# Changing a minibinder against an S1 motif domain-containing protein

The target is an S1 motif domain-containing protein from Gammaproteobacteria.

Target sequence: MIHIGQRNRLTIIDQTRSEYFLDGGSRYGDIPINKSSVLSAKVGQEVEVFLYIDDDGYLAATTTEPFVEVGQAAYLKVLAVEPEGAWLDWGLEAPLFLPRKEQQYRLETNRHCLIYVLYDEKQGLIASTYLNDFIKDFTEEFTQGQEVSILVAQETELGYKVIVNHRFWGILYQNEIFKPISKGETLTAYVKRLRTDHRLDVSLTPLGFAKVNNIVDDILAKLAANKGFLALSDKSSPELIYDTLGVSKKVYKQAIGTLFKQRRIIIEDNGIRLAAK

Starting binder: SKEFTDEEIEELLEAAAEELREVIERNGKEEQEKELIRRLKRVFYNFLRTGGVLLPIKQAYKMLQKVSEEFGISLEDLLQIFENFIERMRAL

Here is the predicted structure of the unmutated complex.
């Protein structure tokens, strides 16, 4: 069965000098593709192609993989804004259309927006910014420890709101973030738990895996390796702390507080130092 | 939007193809027949994809203009075939 806006395996059934024709069956007929875009193919072989609607409104095929397909969410660059809608860069020469009525907020050229891709019978292949029409707040479909894909959506006071497997909202809490992340980034994550209110918590590390580098011991090891001094202070950026120690600024602050109370370090304006014995 | 069966689609397209064969013969374009039939069918397949009750009729007209220019076939003949196709489609 042919799926517009998705990858399809189609048989090459004919050719000319410059084109192959893919079998669209009785419903779609011959689908052309330039031979220059298909490596080492012959009539009778199957090829994997992405099917889309070109600028003229016709069903077309490509071997290029766009950044997103139907049923998925992405953070895409706005190429142009027109009265009828916006045009997005999804990695194909033919841009993705985002109708004006699908825009929850004002868009600006060269900025990015979070969208969901759908195939609508009347409007064809389009994007929408109304993510809540497609991404659900509640779920019972996941088990603890399950590997998932997340798209980082919105920074919140608790961490990040993320889109899990293109279908559900989830929360990635600040204390589970051990490296810099940004809106629009796709990451591998793991179900931390399904809450009693049916909301989904996720983590960047597997459950029961990499249980613990003791951050206190790691800080002490780095101090020792660096002549008793580490240039990380309360004013250091989260990125610098992560690049140095692999932890959040919150975790770092807790660790140095413990070390200071134990009289094992001195906290200075420009860093921390091993205390004299 | 009305959804046509595979048999209905094949019937509609073969009727249009037969009309085009007559136009091809009258204009001495038999060497280009396979390519012309494919191009006509592509226009009509894409017209049907939208449910056959909506258009863009404008997109079909634009592509029939390109076919007319490329192959030297009268646009009037191609538009007549398209109108006949629409009439047959509506009769189903």
């Amino acid at each position: 069965m042919i799926h517009i806006g998705q990858r399809n395996r189609l048989t090459i059934i004919d050719q000319t000098r410059s084109e192959y024709f893919l079998d669209g069956g009785s419903r779609y007929g011959d689908i052309p593709i330039n031979k220059s875009s298909v490596l080492s193919a012959k009539v009778g072989q199957e090829v994997e192609v992405f099917l889309y609607i070109d600028d003229d409104g016709y069903l077309a095929a490509t071997t290029t993989e766009p950044f997103v397909e139907v049923g998925q969410a992405a953070y895409l660059k706005v190429l142009a804004v027109e009265p009828e809608g916006a045009w997005l860069d999804w990695g194909l020469e033919a841009p993705l259309f985002l109708p004006r009525k699908e825009q929850q907020y004002r868009l600006e050229t060269n900025r990015h927006c979070l969208i969901y891709v759908l195939y609508d019978e009347k409007q064809g292949l389009i994007a929408s910014t109304y993510l809540n029409d497609f991404i659900k707040d509640f779920t019972e479909e996941f088990t603890q420890g399950q590997e998932v894909s997340i798209l980082v959506a919105q920074e919140t006071e608790l961490g990040y709101k993320v889109i899990v497997n293109h279908r559900f909202w989830g929360i990635l809490y600040q204390n589970e973030i051990f490296k810099p992340i940004s809106k629009g980034e796709t990451l591998t994550a793991y179900v931390k738990r399904l809450r009693t209110d049916h909301r989904l918590d996720v983590s960047l590390t597997p459950l029961g895996f990499a249980k613990v580098n003791n951050i206190v011991d790691d800080i002490l090891a780095k101090l020792a390796a660096n002549k008793g001094f580490l240039a990380l202070s309360d004013k250091s950026s989260p990125e610098l702390i992560y690049d140095t120690l692999g932890v959040s600024k919150k975790v770092y602050k807790q660790a140095i507080g413990t070390l200071f109370k134990q009289r094992r370090i001195i906290i200075e304006d420009n860093g921390i130092r091993l205390a004299a014995k | 939007s009305k959804e046509f069966t595979d048999e209905e689609i094949e019937e509609l397209l073969e009727a249009a193809a037969e009309e085009l064969r007559e136009v091809i013969e009258r204009n001495g374009k038999e060497e280009q027949e396979k390519e012309l039939i494919r191009r006509l069918k592509r226009v009509f397949y894409n017209f049907l994809r939208t449910g056959g009750v909506l258009l863009p009729i404008k997109q079909a007209y634009k592509m029939l203009q390109k076919v007319s220019e490329e192959f030297g076939i009268s646009l009037e003949d191609l538009l007549q075939i398209f109108e006949n196709f629409i009439e047959r489609m509506r009769a189903l």

Every structure and binding outcome here comes from computation, and none was measured in an experiment.

## Round 1: R38W

Arg38, on the binder's second helix, formed salt bridges with the target's Asp14 and Asp30 and lay against its Phe21. With tryptophan there, the modelled interaction got far weaker, and the binder could no longer be placed reliably. A bulky, neutral ring probably cannot replace a positive charge between acidic side chains. The starting design remained the parent.

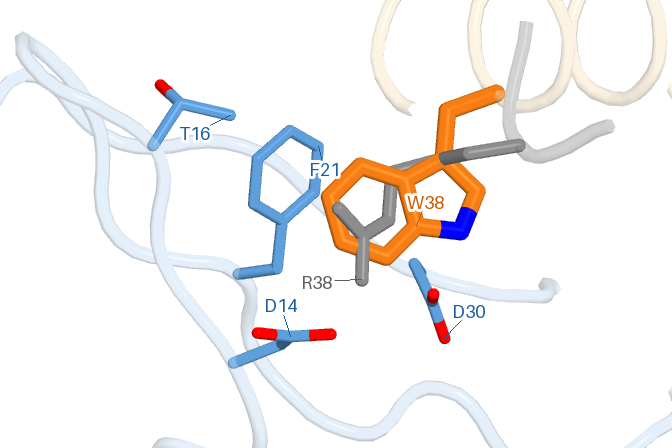
R38W near target Asp14, Thr16, Phe21 and Asp30, with the old side chain gray, the new one orange and the target's residues blue. Here and below, any dashes link polar atoms that lie close in one sampled model; a bond that most other predictions lack is treated as absent in the text.

## Round 2: L13M and M63N

The binder's Leu13, on the first helix, had no lasting contact with the target, while Met63, on the third, rested against target Tyr58. The modelled interaction got stronger, and this design became the parent.

Asn63 still touched Tyr58 but added hydrogen bonds to it and to the backbone of target Asp56. Binder Asn46 shifted its hydrogen bond from the backbone of target Leu59 to that of Gly57. Met13 stayed off the interface, so the polar amide at 63 is the likelier cause, though neither change was tested alone.

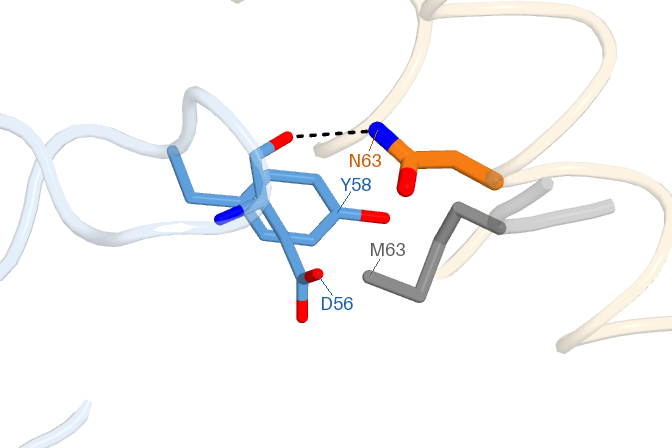
M63N beside target Asp56 and Tyr58.

## Round 3: N46I

Asn46, on the binder's second helix, hydrogen-bonded to the backbone of target Gly57. Isoleucine left the modelled interaction about the same, and the parent was kept.

Ile46 nestled against Gly57 and Tyr58. Binder Tyr45 gained contact with target Ser26, including a hydrogen bond to its backbone, while binder Arg49 lost touch with Tyr28. The gains and losses may have cancelled.

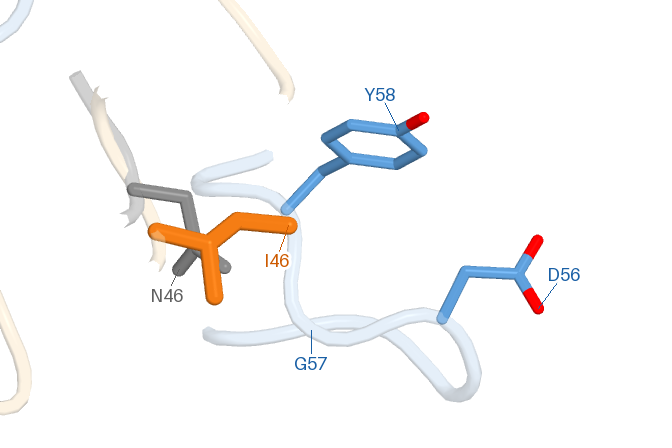
N46I with target Asp56, Gly57 and Tyr58.

## Round 4: Q59N

From the binder's third helix, Gln59 hydrogen-bonded to the backbone of target Asp56. Shortening it to asparagine weakened the modelled interaction, so the change was dropped.

Asn59 had no consistent partner, probably because its amide fell short of the target's loop. The hydrogen bonds from binder Asn46 and Asn63 to that loop's backbone region also went, and a new one from Tyr45 to target Ser26 did not compensate.

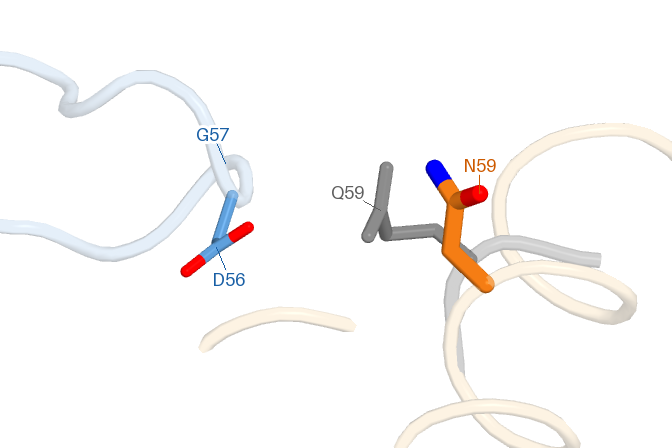
Q59N near target Asp56 and Gly57.

## Round 5: N46A

This change cut Asn46, still bonded to the backbone of target Gly57, down to alanine. The modelled interaction grew stronger, making this design the new parent.

Ala46 sat against target Tyr58, and binder Tyr45 settled against Ser26 and bonded to its backbone. Isoleucine had brought the same Tyr45 contacts without a benefit, so they cannot be the whole explanation. A small methyl group may simply fit beside Tyr58 better than either larger side chain.

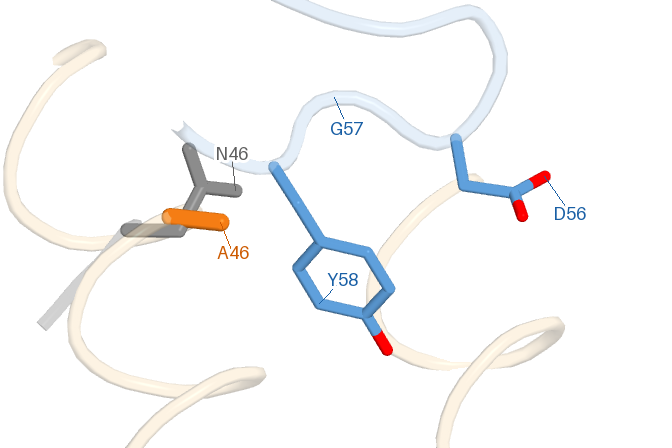
N46A with target Asp56, Gly57 and Tyr58.

## Round 6: R38I and R42K

Both arginines sat on the binder's second helix. Arg38 paired with target Asp14 and Asp30, while Arg42 lay against Pro32 and Tyr58 and hydrogen-bonded to the backbone of Leu59. Replacing them made the modelled interaction far weaker, and the parent stood.

Ile38 lost its hold on the target, Lys42 kept only Tyr58, and binder Tyr45 no longer leaned on Ser26. Removing the charge at 38 fits the result of round 1, but lysine's lack of a broad guanidinium group at 42 may also have mattered.

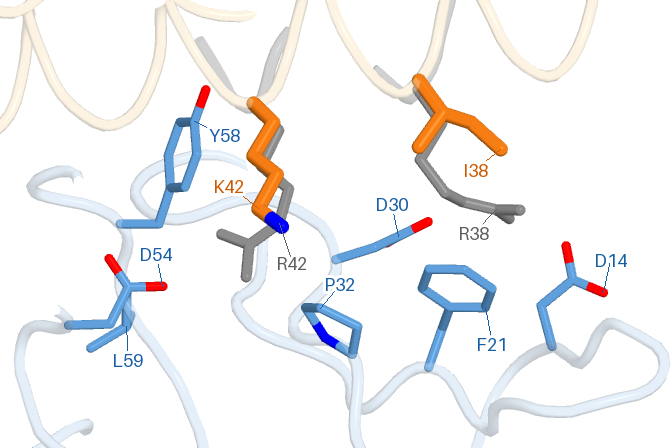
R38I and R42K among target Asp14, Phe21, Asp30, Pro32, Asp54, Tyr58 and Leu59.

## Round 7: D6E

Asp6, on the binder's first helix, touched target Ser26 and formed a salt bridge with Arg27. The longer glutamate made no real difference to the modelled interaction and was not adopted. Glu6 kept the Ser26 contact but lost the salt bridge, which suggests that this pairing with a loop residue contributed little.

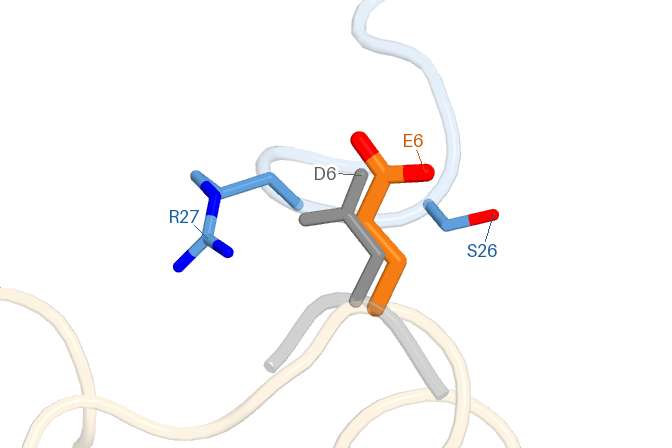
D6E beside target Ser26 and Arg27.

## Round 8: E18A

Glu18, on the binder's first helix, had no regular partner on the target. With alanine, the modelled interaction held level and the parent stayed. Ala18 was also out of contact, so there was presumably little to gain or lose.

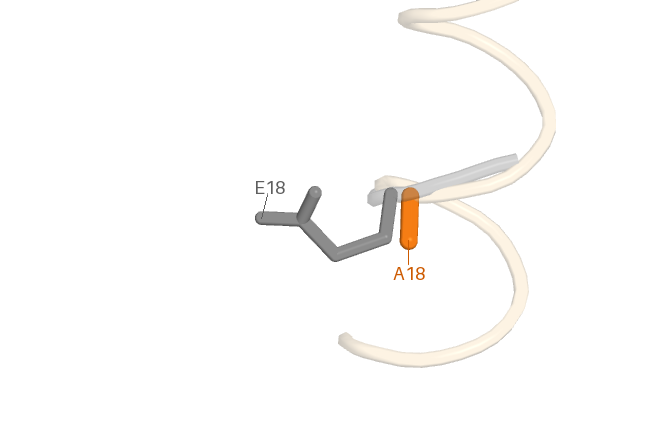
E18A, with no target residue close enough to draw.

## Round 9: F4Y and Q59K

Phe4, in the binder's opening loop, hydrogen-bonded through its backbone to target Arg27. Gln59 touched target Asp56 and bonded to its backbone. The modelled interaction was essentially unchanged, and neither change was kept.

Tyr4 retained the bond, which did not involve its side chain. Lys59 still touched Asp56 but bonded to the backbone of Asp55 instead. Unlike asparagine, lysine seems long enough to reach this loop.

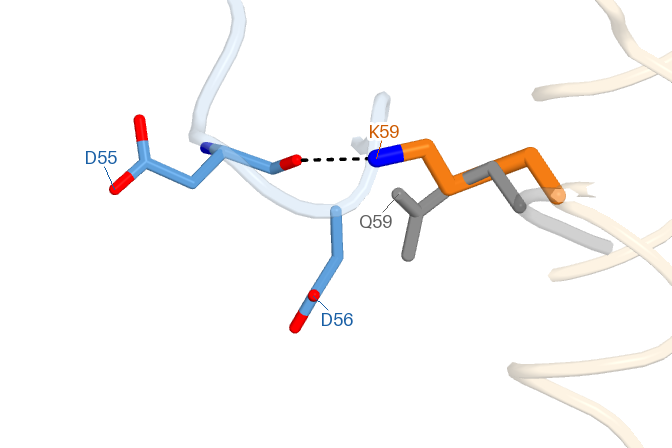
Q59K near target Asp55 and Asp56.

## Round 10: E3V and Q59K

Glu3, in the binder's opening loop, made no sustained target contact, and Gln59 again started out bonded to the backbone of target Asp56. Together, valine and lysine left the modelled interaction where it was, so the parent carried on.

Val3 found no partner, and Lys59 repeated its contacts with Asp55 and Asp56. It formed no salt bridge with either, which may be why the added charge brought no apparent benefit.

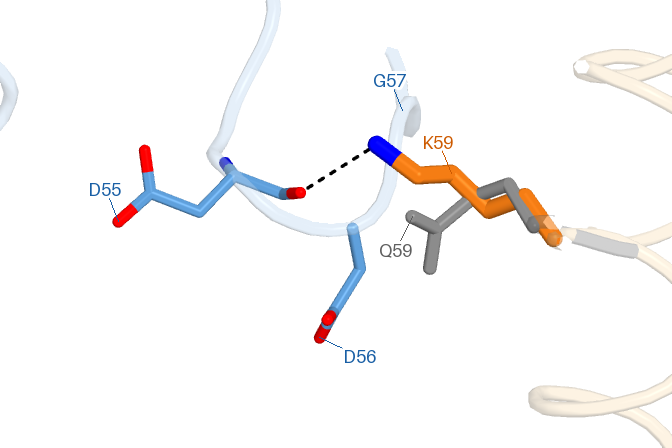
Q59K with target Asp55, Asp56 and Gly57.

## Round 11: R49A

In the parent, Arg49 reached from the second helix to target Ile4 and Ile53 and hydrogen-bonded to the backbone of Gly57. The modelled interaction got weaker with alanine, and the arginine was retained.

Ala49 made only a hydrogen bond from its own backbone to target Tyr119. Arginine's long side chain probably served twice over, covering nonpolar residues while offering a polar tip to the target's backbone.

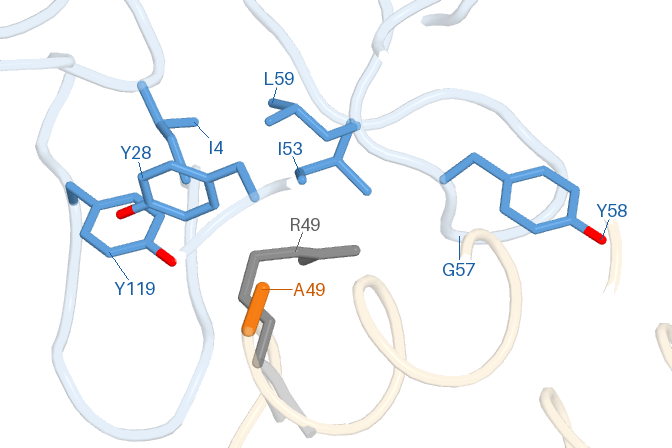
R49A among target Ile4, Tyr28, Ile53, Gly57, Tyr58, Leu59 and Tyr119.

## Round 12: E3Q and E10Q

Binder Glu3 lay off the interface, whereas Glu10, on the first helix, touched and hydrogen-bonded to target Ser26. Making both neutral had little effect on the modelled interaction, and the parent was unchanged. Gln3 remained unengaged and Gln10 only grazed Ser26, hinting that the hydrogen bond was dispensable.

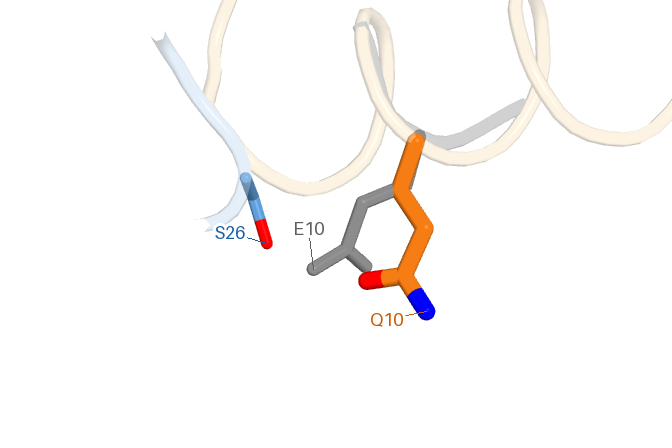
E10Q next to target Ser26.

## Round 13: K29L

Lys29 sat in the loop between the binder's first and second helices, without a stable target contact. The modelled interaction stayed about level with leucine, which was not carried forward. Leu29 did not engage the target either, and a hydrophobic side chain is unlikely to help with nothing to bury against.

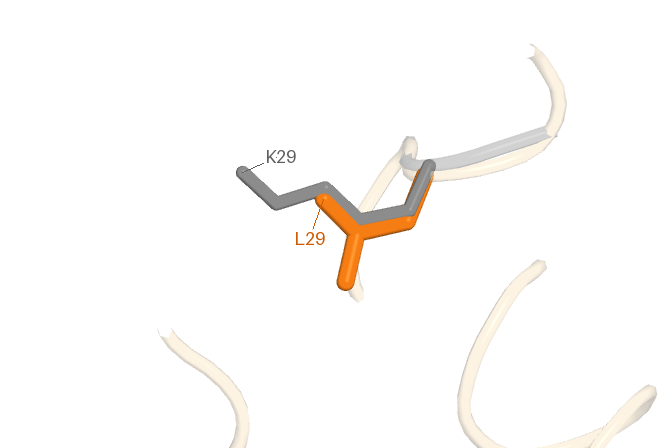
K29L, with no target residue near enough to show.

## Round 14: R38K and N63Y

Binder Arg38 bridged target Asp14 and Asp30 beside Phe21, and Asn63 hydrogen-bonded to Tyr58 and the backbone of Asp56. This pair of changes weakened the modelled interaction and was discarded.

Lys38 preserved the salt bridges. Tyr63 touched Asp56 and Tyr58 and bonded to Asp56's side chain and backbone, but no longer bonded to Tyr58. Binder Gln59 lost its hold on Asp56, and Glu10 stopped resting against Ser26. Meanwhile, binder Lys34, Arg42 and Leu54 gained contacts with target Gln15, Asp54 and Gln123, respectively.

The larger ring may have displaced Gln59, or lysine may have been a poorer fit at 38. The contacts do not settle which.

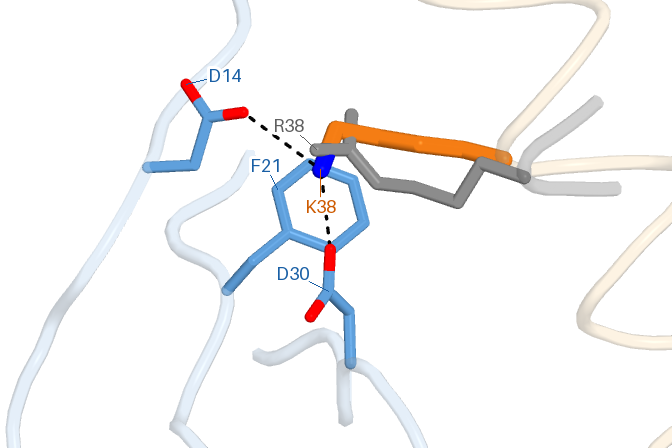
R38K facing target Asp14, Phe21 and Asp30.

## Round 15: E10K

This change reversed the charge of binder Glu10, the hydrogen-bond partner of target Ser26. The modelled interaction hardly moved, and the parent stayed in place. Lys10 made no lasting contact, supporting the inference from round 12 that this side chain added little.

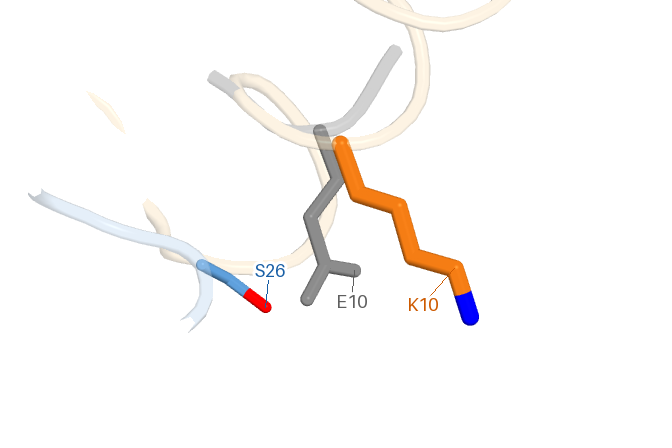
E10K near target Ser26.

## Round 16: F4H

Binder Phe4 contacted target Arg27 only through a backbone hydrogen bond. Histidine gave much the same modelled interaction and was not kept. Like tyrosine, it preserved the bond, so the choice of ring apparently mattered little.

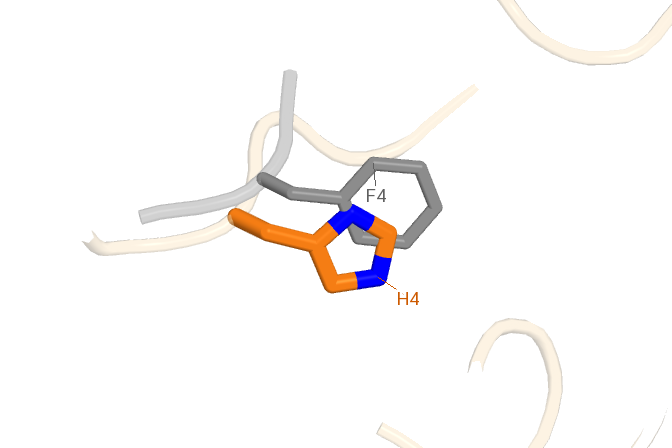
F4H, with no target residue close enough to draw.

## The final design

The best design was the parent from round 5, carrying L13M, N46A and M63N. Its modelled interaction was far stronger than the starting design's, and its interface was predicted with confidence.

Final binder: SKEFTDEEIEELMEAAAEELREVIERNGKEEQEKELIRRLKRVFYAFLRTGGVLLPIKQAYKNLQKVSEEFGISLEDLLQIFENFIERMRAL

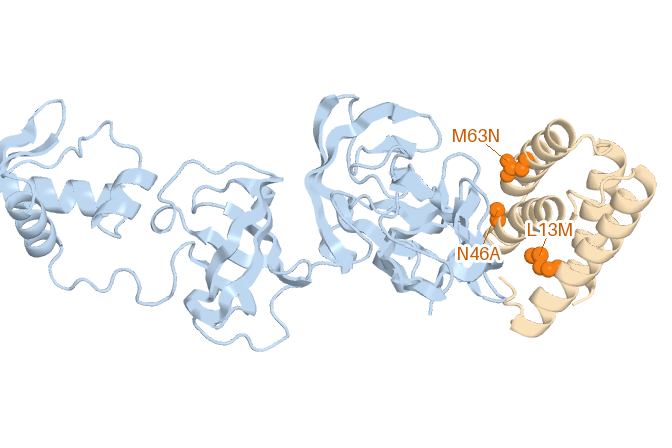
The final complex, with the target pale blue, the binder pale orange and the side chains that differ from the start as orange spheres.

## What this target wants from a binder

The predictions favor an interface carried by the binder's second and third helices. At position 38 they favor a positive charge, best supported as arginine, facing target Asp14 and Asp30. They also favor a long arginine at 49, spanning target Ile4, Ile53 and Gly57. Arg42 looks worth keeping, although it was never changed alone. Binder Lys34, Tyr45 and Lys66 also contacted the target but went untested.

Around the target's Asp55 to Tyr58 stretch, the predictions favor careful sizing: a small alanine at binder position 46, a long polar side chain such as glutamine or lysine at 59, and probably a compact hydrogen-bonding asparagine at 63.

They argue against neutral, hydrophobic residues at 38, against shortening 49 or 59, and against combining Lys38 with Tyr63. The changes tried at binder positions 3, 4, 6, 10, 18 and 29 offered no predicted gain, even though some of those residues touched the target.